Interviewer: The starting design is an 80-residue minibinder against a glutaredoxin family protein from Acidobacteriota.

Target sequence: MSKAHVIVYSRPGCHLCDEAKEAIAGAGCSDDFVLEEINIETSRELLLNYQFDIPVVLIDGVEAFRHRVDVERFRDLIGGSVP

Starting binder: NNPADLLPLSERGMEIVLEEVMAELRREISDPEAIREGRRIFRHFLRAAIAEGVTRKQARRDARELMRKHVAHYRARAAG

How does the binder sit?

Designer: Its second and third helices face the target. From helix 2, Arg40, Ile41 and His44 meet target Glu41, while Phe45 lies against target Arg44, Leu47 and Leu48. Helix 3 covers target Leu48 and Phe52, and binder Glu52 and Asp62 both form salt bridges with target Arg44. All structures and binding effects here are computed, not measured.

Interviewer: What happens on changing binder tyrosine 74 to lysine? It sits in helix 3, with no steady target contact.

Designer: Computed binding goes down sharply, and no reliable bound arrangement emerges. Direct contacts don't explain this; the tyrosine may support the binder's own fold.

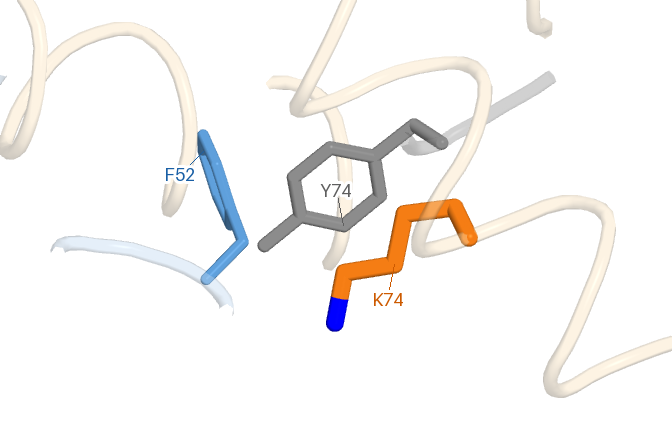
Tyrosine 74 to lysine is shown with target Phe52, with the old side chain gray, the new one orange and the target blue. In every panel, a dashed line is a polar contact in that particular model; the discussion ignores those that don't recur across predictions.

Interviewer: What about alanine 4 to glutamate, histidine 44 to asparagine and histidine 73 to arginine together?

Designer: Binder Ala4 is in a loop without steady target contact, His44 rests on target Glu41, and His73 on target Phe52. Predicted binding is about unchanged. Glu4 stays uninvolved, Asn44 hydrogen-bonds to Glu41, and Arg73 keeps the Phe52 packing while bonding to its backbone. Losses elsewhere, including binder Arg40's salt bridge, may offset the gains. The starting design stays.

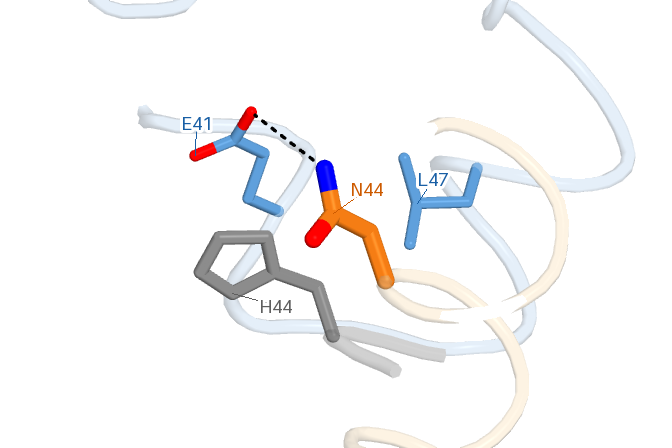
Histidine 44 to asparagine is shown with target Glu41 and Leu47.

Interviewer: And arginine 40 to proline, in helix 2?

Designer: The arginine pairs with target Glu41, though it also lies near the positive target Arg11. This variant is predicted to bind worse, and its placement is uncertain. Proline cannot make the salt bridge and may also distort the helix.

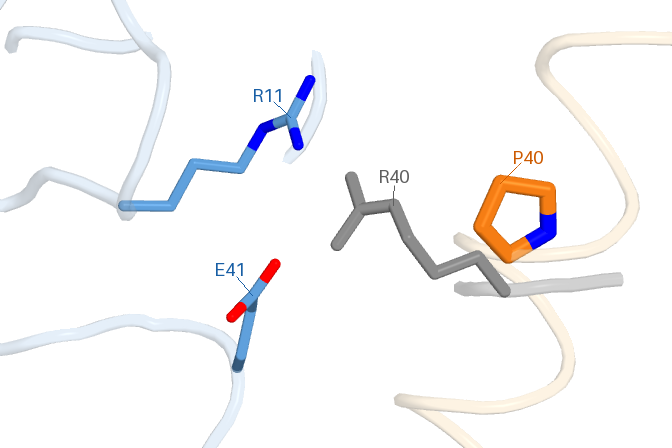
Arginine 40 to proline appears with target Arg11 and Glu41.

Interviewer: Binder Lys69 hydrogen-bonds to the backbone of target Leu48. What does lysine 69 to asparagine do?

Designer: The predicted effect is neutral, and the lysine stays. Asn69 only grazes target Leu48 and Phe52, which suggests the hydrogen bond is dispensable in this particular design.

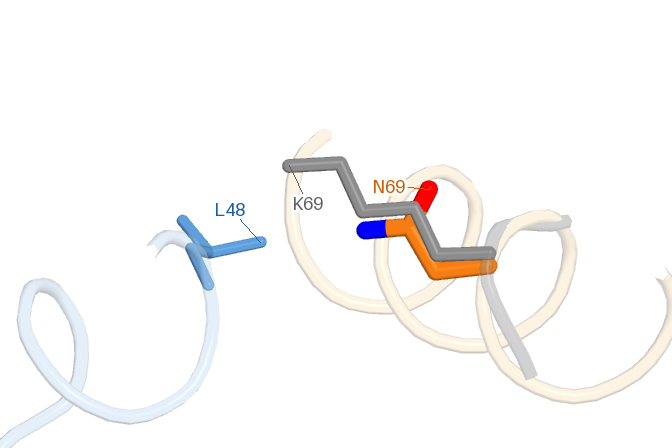
Lysine 69 to asparagine is drawn with target Leu48.

Interviewer: Binder Leu66, in helix 3, also touches target Leu48. How does leucine 66 to phenylalanine fare?

Designer: Computed binding goes up, making this the best design so far. Phe66 reaches target Leu47 and Gln51 as well as Leu48. Binder Ile41 also gains Leu47, although binder Asp62 loses Leu48. The larger side chain probably buries more of the target's hydrophobic patch.

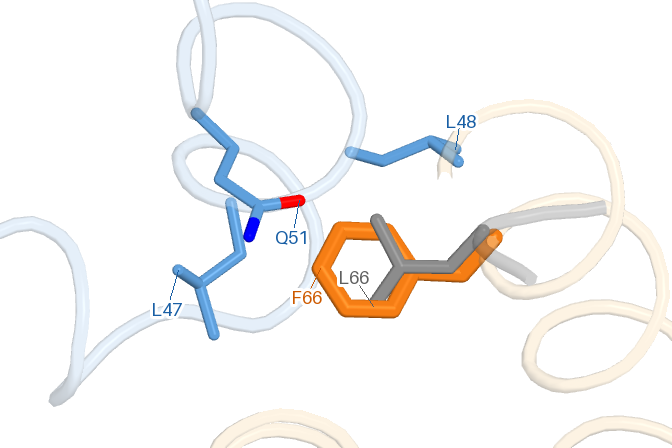
Leucine 66 to phenylalanine is shown with target Leu47, Leu48 and Gln51.

Interviewer: From there, what about histidine 44 to arginine, glutamate 52 to aspartate and phenylalanine 66 to tyrosine?

Designer: Binder His44 touches target Glu41, Glu52 holds both the side chain and backbone of target Arg44, and Phe66 covers the patch just described. The predicted effect is strongly negative, with no dependable pose. Aspartate may be too short, or the tyrosine hydroxyl costly to bury, but the three substitutions cannot be separated.

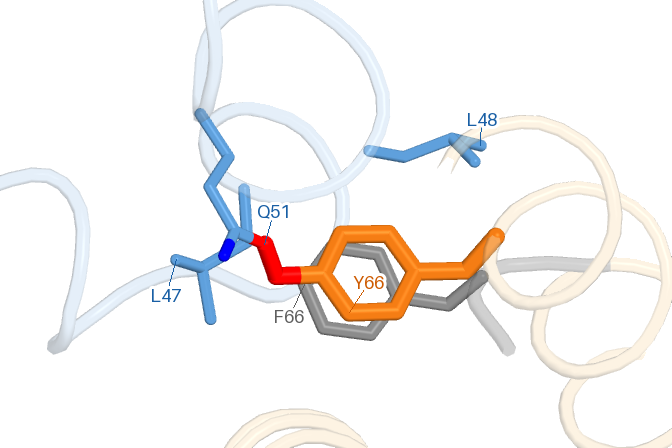
Phenylalanine 66 to tyrosine appears with target Leu47, Leu48 and Gln51.

Interviewer: Binder Glu65 leans on target Leu48. What follows from glutamate 65 to leucine?

Designer: Computed binding holds level, so the glutamate remains. Leu65 touches the same target leucine, and making this contact more hydrophobic apparently adds little.

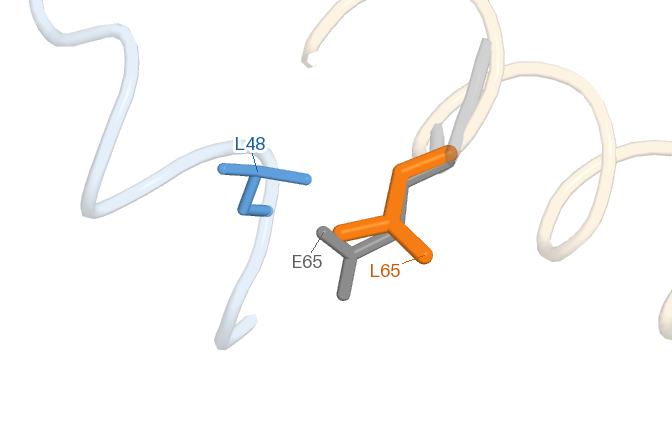
Glutamate 65 to leucine is drawn with target Leu48.

Interviewer: Another variant combines histidine 44 to threonine, phenylalanine 45 to leucine and phenylalanine 66 to methionine. How does it compare?

Designer: Beforehand, binder His44 meets target Glu41, and both phenylalanines touch target Leu47 and Leu48, with Phe45 also on Arg44 and Phe66 on Gln51. The variant is predicted to bind far better and becomes the best design so far.

Each new residue keeps its predecessor's partners, while Thr44 adds target Leu47 and Met66 adds target Phe52. Binder Ile41 shifts from target Glu41 and Leu47 toward Phe52, and binder Val54 now meets target Arg44. Replacing three rigid rings with smaller or more flexible side chains may let the helices settle more snugly, though no single substitution can take the credit.

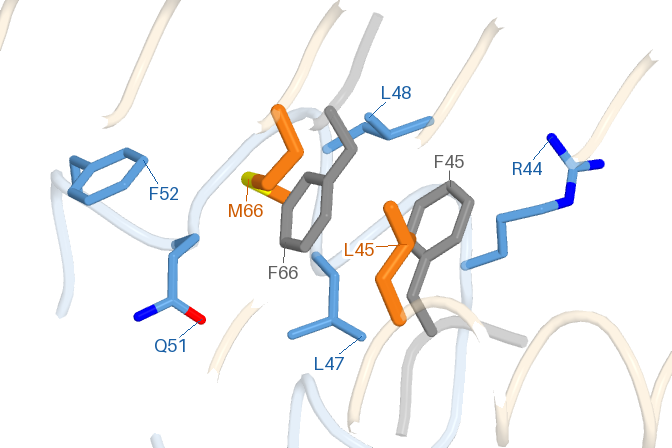
Phenylalanine 66 to methionine and phenylalanine 45 to leucine are shown with target Arg44, Leu47, Leu48, Gln51 and Phe52.

Interviewer: With those three carried forward, what does lysine 69 to valine do?

Designer: Binder Lys69 now lies against target Phe52 besides bonding to the Leu48 backbone. Computed binding goes down steeply. Val69 still touches Phe52, but its side chain cannot donate a hydrogen bond. Since asparagine is tolerated in the starting design, the bond may matter more in this setting, or branched valine may suit the helix poorly.

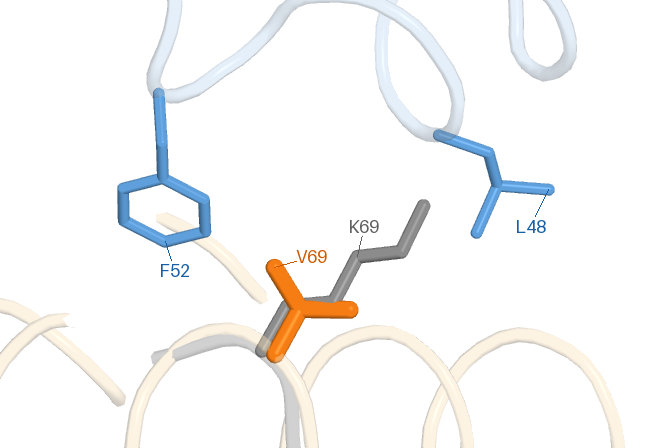
Lysine 69 to valine appears with target Leu48 and Phe52.

Interviewer: What about arginine 40 to lysine, threonine 44 to glutamine and leucine 45 to phenylalanine?

Designer: Along helix 2, Arg40 pairs with target Glu41, Thr44 touches target Glu41 and Leu47, and Leu45 sits among target Arg44, Leu47 and Leu48. This variant is predicted to bind far worse and cannot be placed with confidence. Extra bulk at binder positions 44 and 45 may spoil the fit, though the lysine could contribute too.

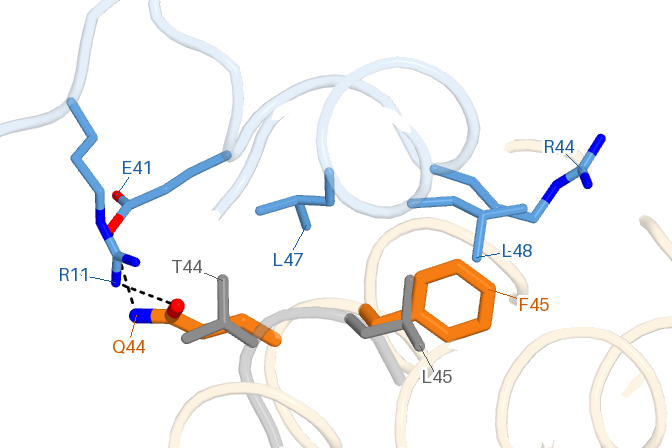
Leucine 45 to phenylalanine and threonine 44 to glutamine are drawn with target Arg11, Glu41, Arg44, Leu47 and Leu48.

Interviewer: And isoleucine 41 to glutamine, glutamine 58 to glutamate and lysine 69 to serine?

Designer: Binder Ile41 rests on target Gln51 and Phe52, Gln58 in helix 3 brushes target Arg44, and Lys69 holds target Leu48 and Phe52. The predicted effect is negative and large. Gln41 and Ser69 only skim the target's loop, Glu58 has no steady partner, and binder Thr44 and Met66 each lose a target leucine. Looser packing around that loop is a plausible cause.

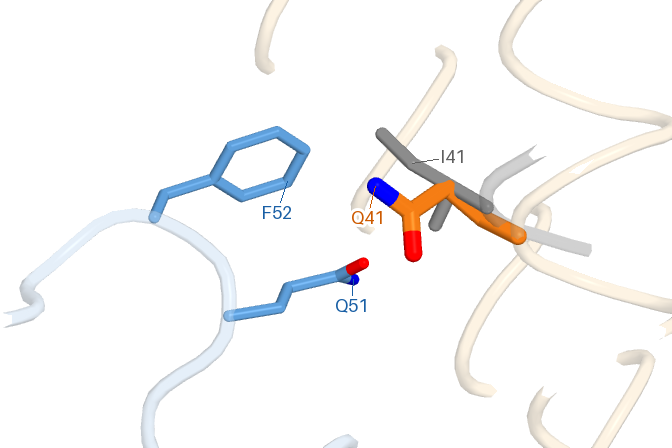
Isoleucine 41 to glutamine is shown with target Gln51 and Phe52.

Interviewer: In helix 3, what comes of glutamate 65 to lysine, methionine 66 to phenylalanine and lysine 69 to serine?

Designer: All three original residues touch target Leu48, and Met66 and Lys69 also reach target Phe52. Computed binding goes down a long way. Lys65 loses steady contact, Phe66 misses Phe52, and Ser69 makes only glancing contacts. Binder Ile41 also leaves the target's loop. Phenylalanine improves on leucine in the starting design, so its value may depend on its neighbors, or the other substitutions may cause the loss.

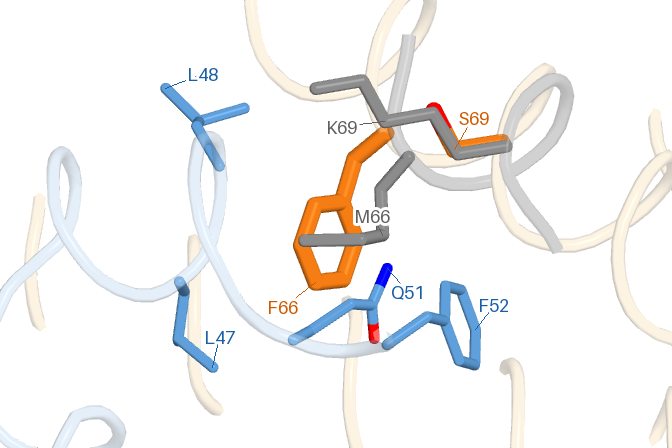
Methionine 66 to phenylalanine and lysine 69 to serine appear with target Leu47, Leu48, Gln51 and Phe52.

Interviewer: Binder Leu45 contacts target Arg44, Leu47 and Leu48. What does leucine 45 to histidine do alone?

Designer: The variant is predicted to bind much worse, with no trustworthy pose. A polar ring is probably a poor match for the target's two leucines.

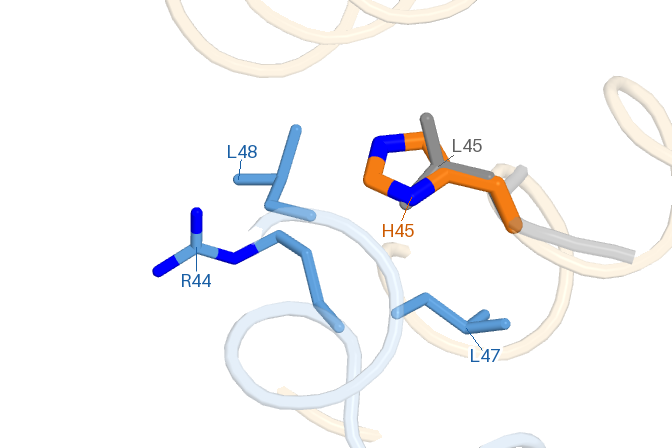
Leucine 45 to histidine is drawn with target Arg44, Leu47 and Leu48.

Interviewer: And threonine 44 to valine, where the binder touches target Glu41 and Leu47?

Designer: The predicted effect is negative. Val44 keeps Glu41 but loses Leu47, and binder Ile41 and Met66 both come away from target Phe52. The two side chains have nearly the same shape, so threonine's hydroxyl may be better suited to the charged Glu41, although no specific hydrogen bond is evident.

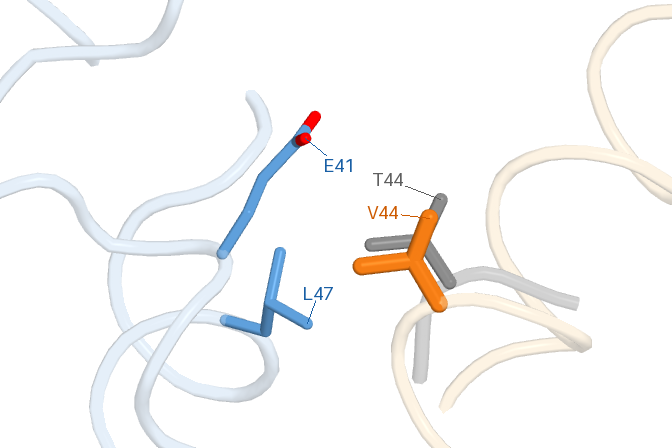
Threonine 44 to valine is shown with target Glu41 and Leu47.

Interviewer: How about isoleucine 41 to valine, valine 54 to arginine and aspartate 62 to glycine?

Designer: Binder Ile41 covers target Gln51 and Phe52. Val54, in a binder loop, touches target Arg44, while Asp62 pairs with that arginine and touches target Leu48. Computed binding goes down heavily, leaving the pose uncertain. Removing an acid and adding a positive charge beside Arg44 is likely unfavorable, and the shorter residue 41 may add to the loss.

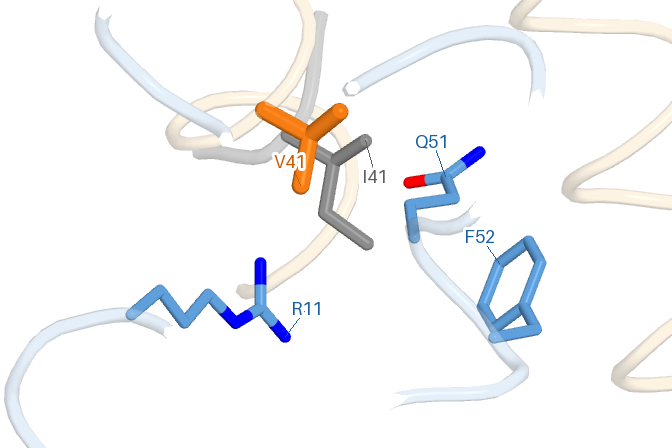
Isoleucine 41 to valine appears with target Arg11, Gln51 and Phe52.

Interviewer: What if the only substitution is aspartate 62 to glutamate, at that same contact with target Arg44 and Leu48?

Designer: Predicted binding is much the same, and the aspartate stays. Glu62 preserves the salt bridge and packing, though binder Glu65 slips off Leu48. Charge seems to matter more here than exact length.

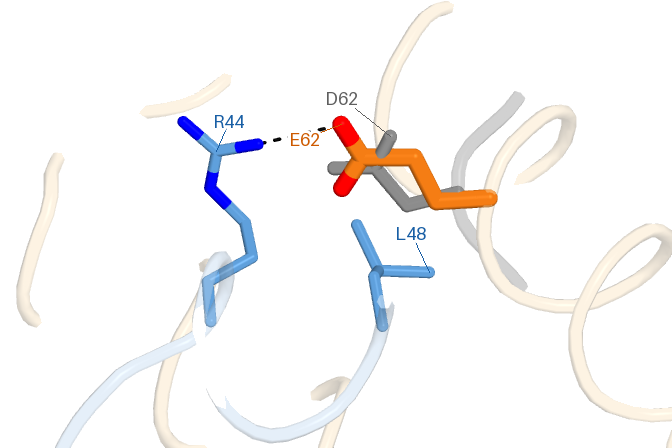
Aspartate 62 to glutamate is drawn with target Arg44 and Leu48.

Interviewer: And arginine 40 to tryptophan, isoleucine 41 to tyrosine and leucine 45 to aspartate?

Designer: These binder positions supply, in order, the salt bridge to target Glu41, the packing on target Gln51 and Phe52, and the contact with target Arg44 and both leucines. The predicted effect is severely negative, and no convincing complex emerges. Two large rings may crowd the interface, while aspartate would put a charge against a hydrophobic surface.

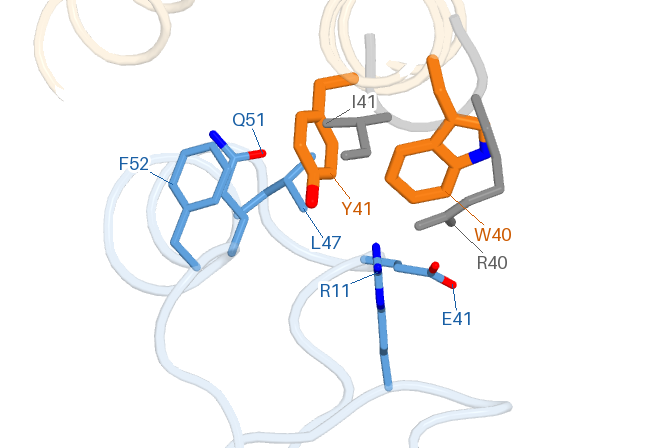
Arginine 40 to tryptophan and isoleucine 41 to tyrosine are shown with target Arg11, Glu41, Leu47, Gln51 and Phe52.

Interviewer: Which design is best overall?

Designer: The one that differs from the start by histidine 44 to threonine, phenylalanine 45 to leucine and leucine 66 to methionine. It is predicted to bind far better than the start, with a confidently modelled interface.

Final binder: NNPADLLPLSERGMEIVLEEVMAELRREISDPEAIREGRRIFRTLLRAAIAEGVTRKQARRDAREMMRKHVAHYRARAAG

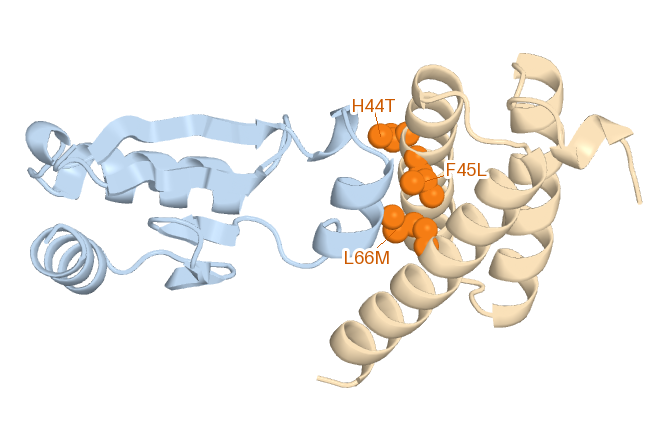
The final complex shows the target in pale blue and the binder in pale orange, with side chains that differ from the start as orange spheres.

Interviewer: So what does this target want from a binder?

Designer: The predictions favor close hydrophobic packing over target Leu47, Leu48 and Phe52, supplied by binder Ile41, Leu45 and the flexible Met66. Beside them, they favor small, polar Thr44 against target Glu41 and Leu47, and long Lys69 reaching the target's Leu48 backbone. Binder His70 and His73 add cover on Phe52.

Around that core, they favor complementary charges: binder Arg40 for target Glu41, and binder Glu52 plus either acid at position 62 for target Arg44. Binder position 65 accepts glutamate or leucine.

In the binder, they argue against proline at 40, polar side chains at 45, valine at 44 or 69, and lysine in place of Tyr74, even though that tyrosine has no steady target contact. Extra bulk along helix 2 and positive charge near target Arg44 also look unfavorable, but that evidence comes only from combined substitutions.